Replacements at the Interface of a Nanobody and a TfoX/Sxy Family Protein

The target is a TfoX/Sxy family protein from an unclassified Caulobacter, with this sequence: MSVSDAFGERARDLLAVAPDLRFRKMFGEIGAYSGDLFFALVADEAVWLKTDDVNEADFVEAGVPLFVYGEKDGKPMSLRYRRLPDAAWDDEDEARRWIGLGLDAARRAKAGKAGKGKKKPVKVDLGPGPWDG

The starting binder is a nanobody, numbered sequentially along the chain: QVQLVESGGGLVQAGGSLRLSCAASGFTSEIFAMYWYRQAPGKEREWVAAISTLIGKTEYADSVKGRFTISRDNAKNTVYLQMNSLKPEDTAVYYCYVEIGRDYWGQGTQVTVSA

A model of the two together, with the target as the first chain:
Amino acid sequence: MSVSDAFGERARDLLAVAPDLRFRKMFGEIGAYSGDLFFALVADEAVWLKTDDVNEADFVEAGVPLFVYGEKDGKPMSLRYRRLPDAAWDDEDEARRWIGLGLDAARRAKAGKAGKGKKKPVKVDLGPGPWDG
Amino acid sequence: QVQLVESGGGLVQAGGSLRLSCAASGFTSEIFAMYWYRQAPGKEREWVAAISTLIGKTEYADSVKGRFTISRDNAKNTVYLQMNSLKPEDTAVYYCYVEIGRDYWGQGTQVTVSA
């Protein structure tokens, strides 16, 4: 399903709480990056935020579905992304919270990939900015 | 380092086939899509094909639709371009491309199709 231009603009306005937001439109859908962090997908007239073992419980408690994009061998195919709760659309604090949860999952995934090749995580100074190379 | 490395280019007769590869390494974030572009001498770089690295959806420029096929091997972080029924006008340097906050281009691989 494609994303209407109107919904795409609504999603951009909502997701703008993320720093350095960039959209990449393709295949009728939109991928959202904050800098080089892919953290959200705009599809099926909804926003889907990246989840992981740390943040997924919050989304499950909110009762939002997992993103399903197709079927293989009779089974649904999904990504580890869950729908932005409806509360975020009308409450900026909710938007910042939920989008922040998605961004944090993207940051954790980047840190895990940066750790491949035997590098240990470095915790000396985690001030502002990306320190995982 | 972030790297995109193309291979598989060469000289081929019109009507022939080639398979290009683009290996991606050094990326620490998910990539939404990978692209093939090409640039013929004296012309602007043009889009050829794209594939979603997340879900595998594909799109093609009209000039190559039905002749070229893009595919992926996520385990190897590699994208392929199978080029069939090649024409002299397909002669170009073919580039792999990713955008994830900035532009990443491969070095290019030359495809030459003789009449």
């Amino acid at each position: 399903m494609s994303v209407s231009d109107a919904f795409g603009e609504r999603a951009r306005d909502l997701l703008a709480v993320a720093p350095d937001l960039r959209f990449r439109k393709m295949f009728g859908e939109i991928g959202a990056y904050s800098g080089d962090l892919f953290f959200a997908l705009v599809a099926d007239e909804a926003v889907w935020l990246k989840t992981d073992d740390v943040n997924e419980a919050d989304f499950v408690e909110a009762g939002v579905p997992l993103f399903v994009y197709g079927e293989k061998d009779g089974k649904p195919m999904s990504l580890r992304y869950r729908r932005l709760p409806d509360a975020a659309w009308d409450d900026e604090d909710e938007a910042r919270r939920w989008i922040g949860l998605g961004l944090d999952a993207a940051r954790r995934a980047k840190a895990g990939k940066a750790g491949k090749g035997k590098k240990k995580p470095v915790k000396v100074d985690l001030g502002p900015g990306p320190w995982d190379g | 380092q972030v790297q995109l490395v193309e291979s598989g280019g060469g000289l081929v007769q019109a009507g022939g086939s080639l398979r290009l590869s683009c290996a991606a390494s050094g990326f620490t974030s998910e990539i939404f899509a990978m692209y093939w572009y090409r640039q013929a001498p004296g012309k602007e770089r043009e889009w050829v094909a794209a594939i979603s690295t997340l879900i595998g959806k594909t799109e093609y420029a009209d000039s190559v639709k039905g002749r070229f096929t893009i595919s992926r091997d996520n385990a190897k972080n590699t994208v392929y371009l199978q080029m069939n029924s090649l024409k002299p006008e397909d002669t170009a340097v073919y580039y792999c491309y990713v955008e994830i906050g900035r532009d990443y281009w491969g070095q290019g691989t030359q495809v030459t199709v003789s009449a």

Structures and outcomes alike were computed with a structure prediction model, not measured, and real binding may differ.

Trial 1 combined S29L in CDR1 with I51P in CDR2. Predicted binding was weaker, and the incumbent stayed. The binder's S29 side chain had hydrogen-bonded to the backbone of the target's D36 and F38, while I51 only grazed the target's F27. The variant had no reliable predicted placement. Leucine cannot make a side-chain hydrogen bond, which may have contributed, but proline's share cannot be separated.

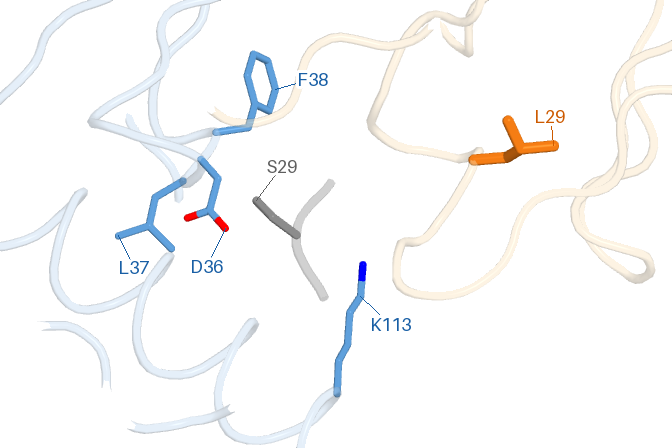
S29L, with the old side chain in gray, the new one in orange and the target's D36, L37, F38 and K113 in blue, the variant laid onto the earlier design's pose. Throughout, dashed lines are the polar contacts of just the one model drawn; the text follows the consensus of the predictions, so the two can differ.

Trial 2 joined S29T in CDR1 to S52M in CDR2. The pair was a better predicted binder and became the incumbent. T29 kept the side-chain hydrogen bond to the backbone of the target's F38 but not the one to D36. At 52, serine had packed only against the target's F27; methionine reached M26, F27 and E29, and the binder resettled. The larger, greasier side chain probably suited this patch, though the trial does not isolate it.

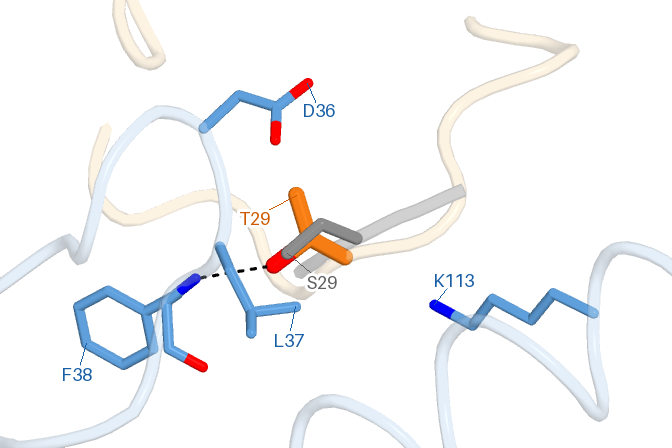
S29T beside the target's D36, L37, F38 and K113.

Trial 3 was a single CDR1 replacement, F32L. It was strongly disfavored by the calculation, so the incumbent stayed. F32 had been surrounded by the target's R24, K25, M26, I30, G31, Y33, F38 and L41, and its backbone hydrogen-bonded to Y33. With leucine, the model could not settle on a dependable pose. The likely reason is that leucine is smaller and lacks the aromatic ring.

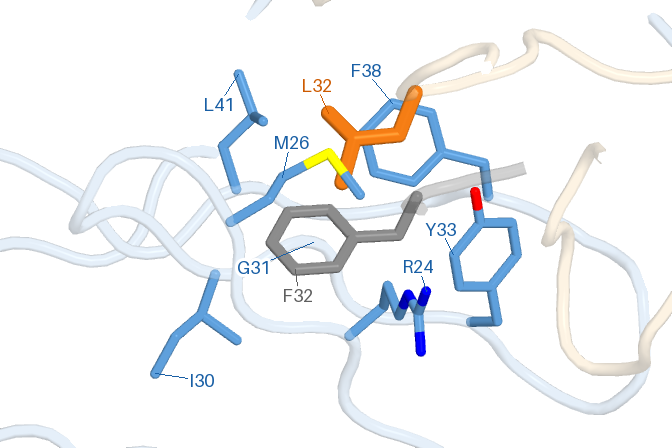
F32L among the target's R24, M26, I30, G31, Y33, F38 and L41.

Trial 4 paired T29E in CDR1 with G101L in CDR3. Predicted affinity decreased greatly, and the incumbent was kept. T29 had held the backbone of the target's F38 through its side chain, and the backbone of G101 had hydrogen-bonded to the target's R22. Neither contact could be traced with confidence afterwards. Leucine adds bulk where glycine had none, a plausible problem, but the two replacements were not tested apart.

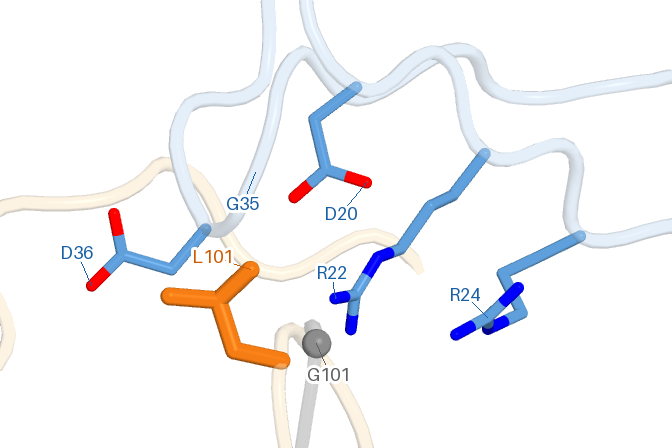
G101L near the target's D20, R22, R24, G35 and D36, the variant laid onto the earlier design's pose.

Trial 5 changed one CDR2 residue, A50F. The replacement was expected to hurt badly, and the incumbent stood. A50 was a small residue resting on the target's M26. Phenylalanine left the complex without a trustworthy predicted arrangement, presumably because its side chain was too large for the space there.

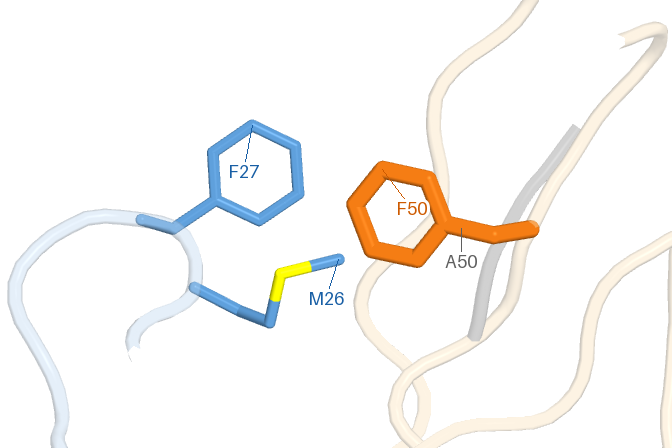
A50F beside the target's M26 and F27.

Trial 6 brought together I55S in CDR2 and R102D in CDR3. The variant was a far poorer predicted binder and was not carried forward. I55 had packed against the ring of the target's Y69, and R102 had lightly touched R22. The new pose was too uncertain to read. Serine offers little greasy surface, and aspartate reverses the charge at 102; either could have mattered.

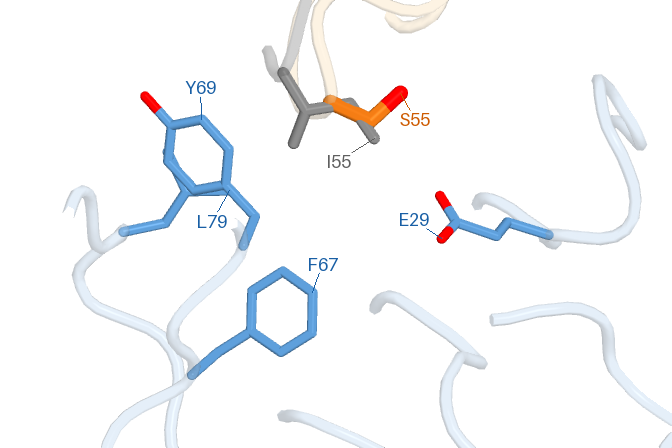
I55S near the target's E29, F67, Y69 and L79, the variant laid onto the earlier design's pose.

Trial 7 was I100A, alone, in CDR3. Predicted binding was stronger, and the variant became the incumbent. I100 had packed against the target's Y33; A100 still did, and its backbone now hydrogen-bonded to R24. The backbones of the binder's E30 and G101 also gained hydrogen bonds, to the target's Y33 and R24 respectively, while A50 lost its packing on M26. A smaller side chain may have let the loop sit closer.

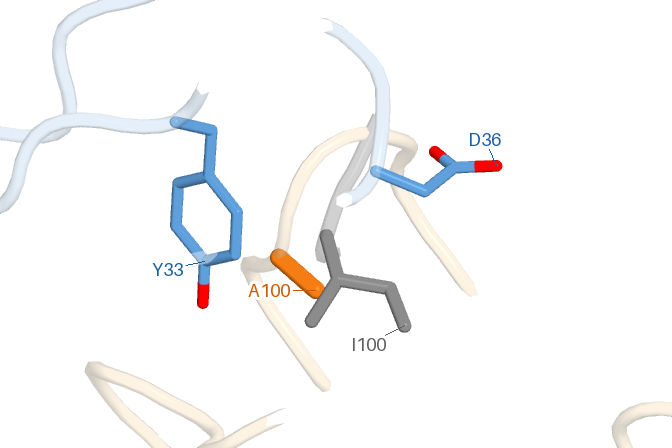
I100A beside the target's Y33 and D36.

Trial 8 combined E59D in CDR2 with Y104Q in CDR3. Predicted affinity was essentially unchanged, and the incumbent was retained. Residue 59 packed against the target's F27 as either glutamate or aspartate, which carry the same charge. Y104 had only skimmed the target's D36, and Q104 made no steady contact, so little seems to have been at stake there.

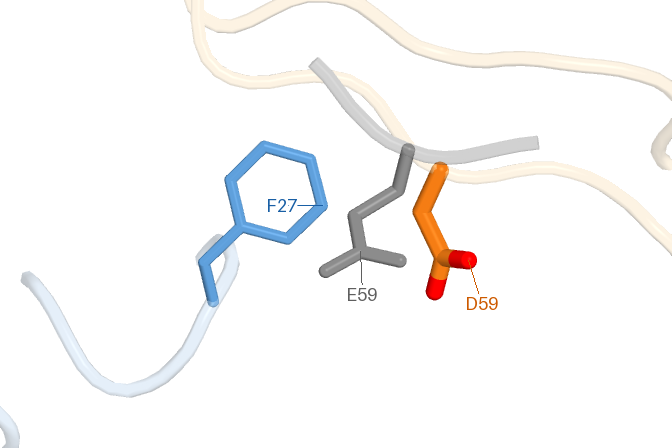
E59D beside the target's F27.

Trial 9 paired I51L in CDR2 with R102L in CDR3. The calculation disfavored the pair, leaving the incumbent in place. Residue 51 grazed the target's M26 before and after. R102 had lightly touched R22, R24 and D36; L102 no longer reached D36. The binder shifted, T29 gained a side-chain hydrogen bond to the backbone of D36, and F32 lost its packing on L41. Losing arginine's positive charge near the acidic D36 may have counted.

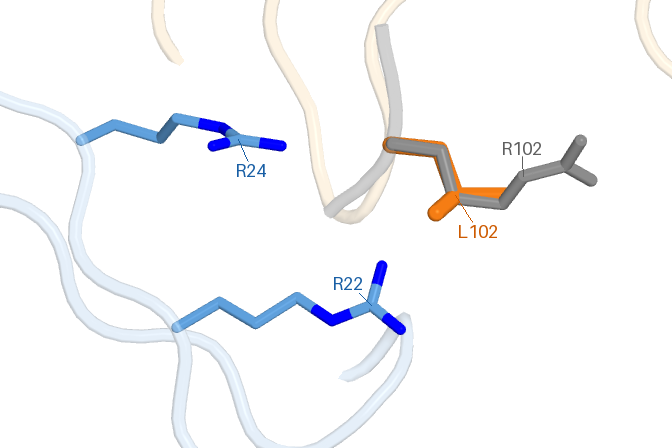
R102L near the target's R22 and R24, the old binder laid onto the new pose.

Trial 10 joined L54F in CDR2 to G101Q in CDR3. This was a poorer predicted binder, and the incumbent stayed. F54 kept leucine's packing on the target's F38 and L79 and added L41. Q101 packed against Y33 and D36, but the backbone hydrogen bonds of G101 to R22 and R24 were gone. T29 gained a side-chain hydrogen bond to the backbone of D36, yet the binder moved and F32 lost I30, F38 and L41. The extra bulk probably displaced F32, though which replacement did so is unclear.

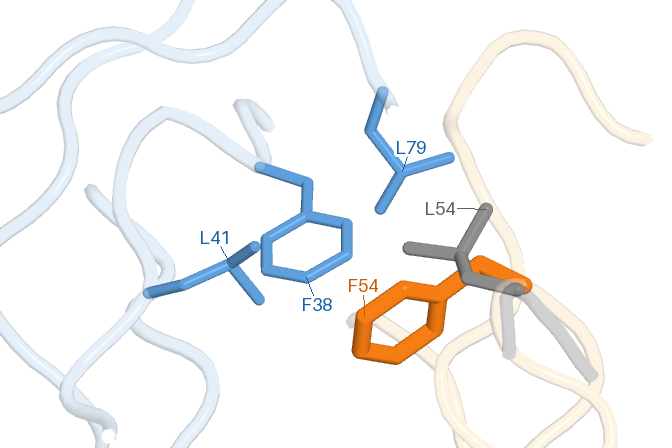
L54F beside the target's F38, L41 and L79, the old binder laid onto the new pose.

Trial 11 was the CDR1 replacement Y35I. It was expected to hurt, and the incumbent remained. Y35 had packed against the target's M26, whereas I35 lay against P130 and W131 in a shifted pose. The side chains of T29 and K57 gained hydrogen bonds to the backbones of the target's D36 and F27, but F32 lost K25 and L41, and A100 lost its backbone hydrogen bond to R24. Isoleucine, smaller and not aromatic, apparently could not hold the original arrangement.

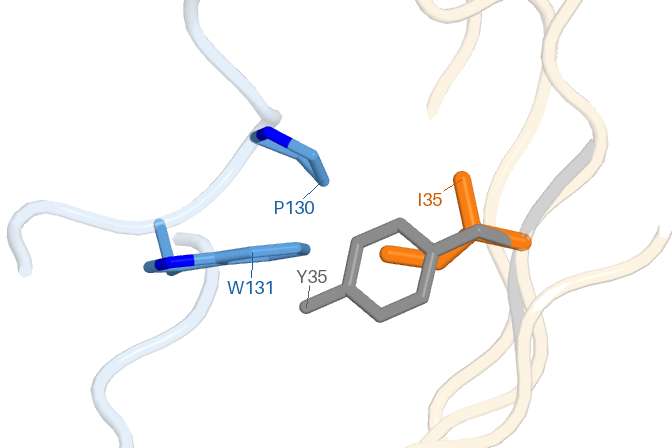
Y35I beside the target's P130 and W131, the old binder laid onto the new pose.

Trial 12 combined A33S in CDR1 with T58F in CDR2. Predicted binding was much weaker, and the incumbent was unchanged. Residue 33 still packed against the target's M26, and residue 58 still only brushed F27. The one recorded loss was the backbone hydrogen bond from A100 to R24. These contacts do not account for so large a drop.

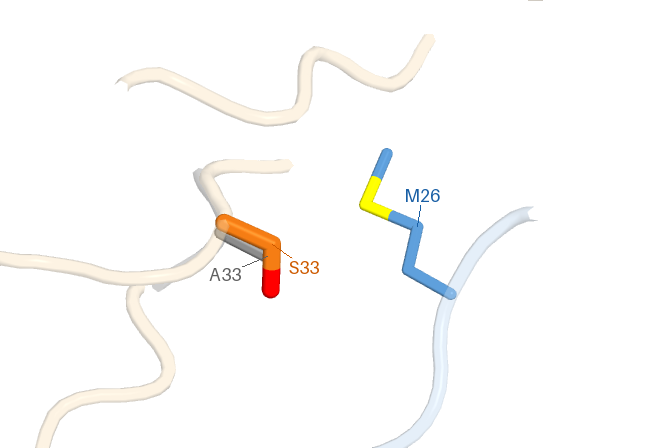
A33S beside the target's M26.

Trial 13 placed T28D and T29S side by side in CDR1. Predicted affinity increased, and the pair was carried forward as the incumbent. Residue 28 packed against the target's K110 before and after, and the side chain of residue 29 kept its hydrogen bond to the backbone of F38. F32 lost L41, and R102 came near the like-charged R22. Aspartate's negative charge probably suits the positive K110, but the two replacements were not separated.

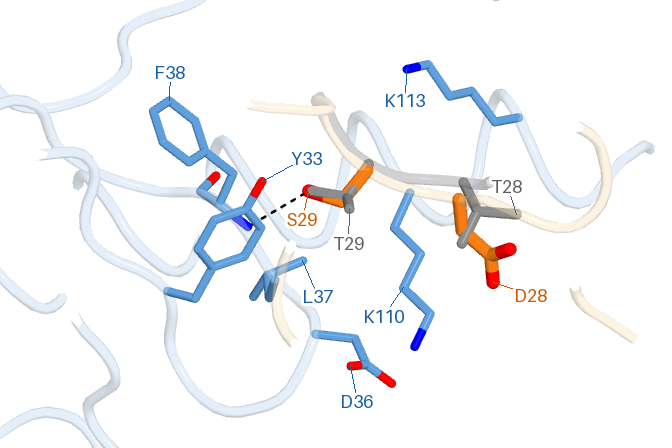
T28D and T29S near the target's Y33, D36, L37, F38, K110 and K113.

Trial 14 joined A33G in CDR1 to E99M in CDR3. The pair was favored by the calculation and became the incumbent. G33 made only slight contact with the target's M26, where A33 had packed. M99 packed against R24 just as E99 had. Elsewhere, A50 gained packing on F27, while the backbone of G101 lost its hydrogen bond to R24. The contacts do not clearly explain the gain.

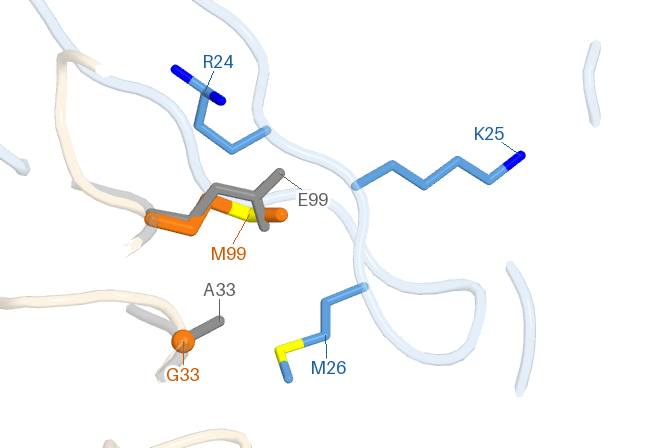
A33G and E99M near the target's R24, K25 and M26, the old binder laid onto the new pose.

Trial 15 paired M34F in CDR1 with I55K in CDR2. Predicted affinity fell sharply, so the incumbent was kept. Residue 34 grazed the target's M26 throughout. I55 had packed against Y69 and L79; K55 kept Y69, lost L79 and formed a salt bridge with E29. The binder shifted, and A50 lost F27. The new salt bridge evidently did not make up for the rest, perhaps because a charged side chain suits this greasy spot poorly.

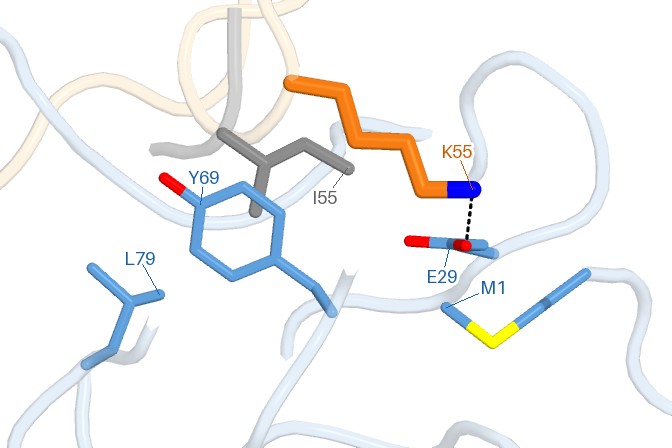
I55K near the target's M1, E29, Y69 and L79.

Trial 16 put F32L together with G33A in CDR1. The result was a far poorer predicted binder, and the incumbent held. L32 kept its backbone hydrogen bond to the target's Y33 and its packing on R24, M26, G31, Y33 and F38, but lost K25, I30 and L41. Residue 33 still only grazed M26. The pose moved, and Y35, M52 and K57 lost contacts with M26, E29 and F27 respectively. As in trial 3, leucine's smaller, non-aromatic side chain is the likely weakness.

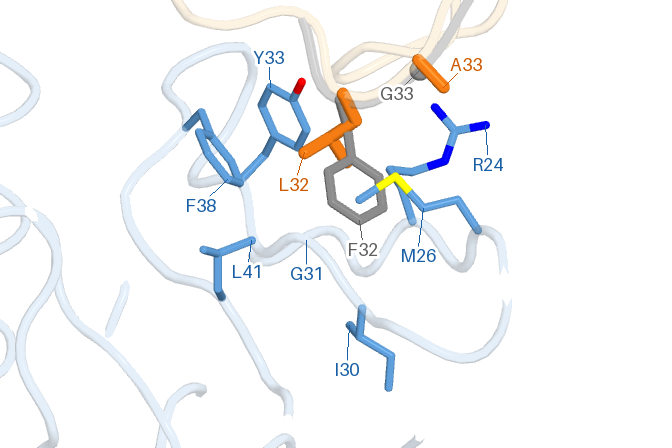
F32L and G33A near the target's R24, M26, I30, G31, Y33, F38 and L41.

Trial 17 was S29G, alone, in CDR1. Predicted binding was weaker, and the incumbent stayed. The side chain of S29 had hydrogen-bonded to the backbone of the target's F38; glycine has no side chain to do so, and merely skirted D36 and K113. D28 gained a salt bridge with K110, and E30 a hydrogen bond to Y81, but these did not offset the change.

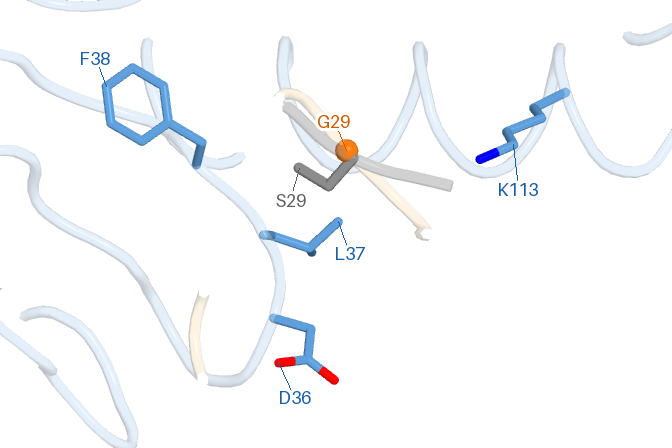
S29G near the target's D36, L37, F38 and K113.

Trial 18 combined M52S in CDR2 with A100I in CDR3. The calculation strongly disfavored the pair, and the incumbent was not replaced. S52 kept only F27 of methionine's contacts with the target's M26, F27 and E29. I100 kept alanine's contacts with R24 and Y33 and added D36. E30, F32 and G101 gained contacts in a shifted pose, without rescuing the prediction. Less greasy surface at 52 may have contributed, but the replacements were not separated.

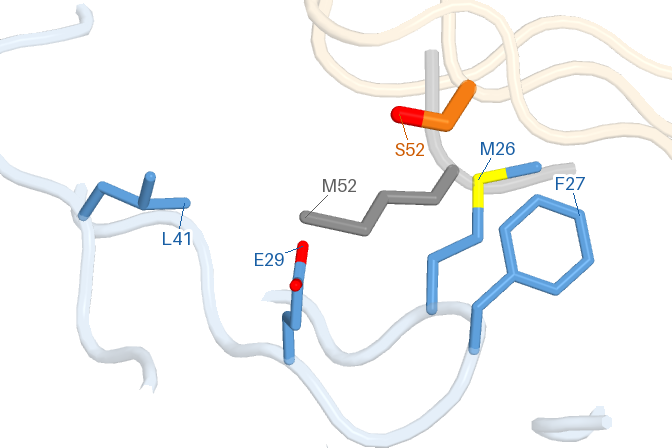
M52S near the target's M26, F27, E29 and L41.

The best design overall was the one from trial 14, a far better predicted binder than the start: QVQLVESGGGLVQAGGSLRLSCAASGFDSEIFGMYWYRQAPGKEREWVAAIMTLIGKTEYADSVKGRFTISRDNAKNTVYLQMNSLKPEDTAVYYCYVMAGRDYWGQGTQVTVSA

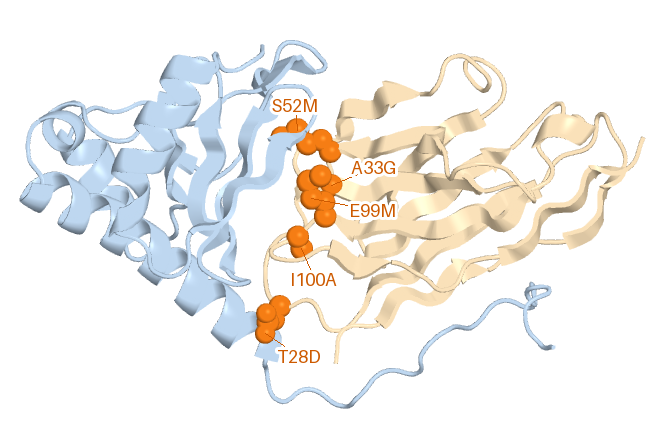
The whole final complex, with the target in pale blue, the binder in pale orange and the side chains that differ from the start as orange spheres.

What does this target want from a binder? The predictions most clearly favor an aromatic phenylalanine at 32, set among the target's M26, I30, Y33, F38 and L41; leucine failed there alone and again in company. Position 29 calls for a small side chain with a hydroxyl, serine or threonine, to hold the backbone of F38. Tyrosine is preferred to isoleucine at 35, and alanine to phenylalanine at 50. At 100, alanine improved on isoleucine when tested alone.

Other lessons are less certain because replacements came together. A greasy isoleucine at 55 seems to suit Y69 and L79 better than serine or lysine, and methionine at 52 seems to suit M26 and F27. Glycine at 101 and arginine at 102 look worth keeping, the latter near D36. Aspartate at 28, facing K110, glycine at 33 and methionine at 99 arrived in favored pairs, so their separate worth is unknown. The predictions advise against bulk at 50 and against trading the greasy contact at 55 for a charge.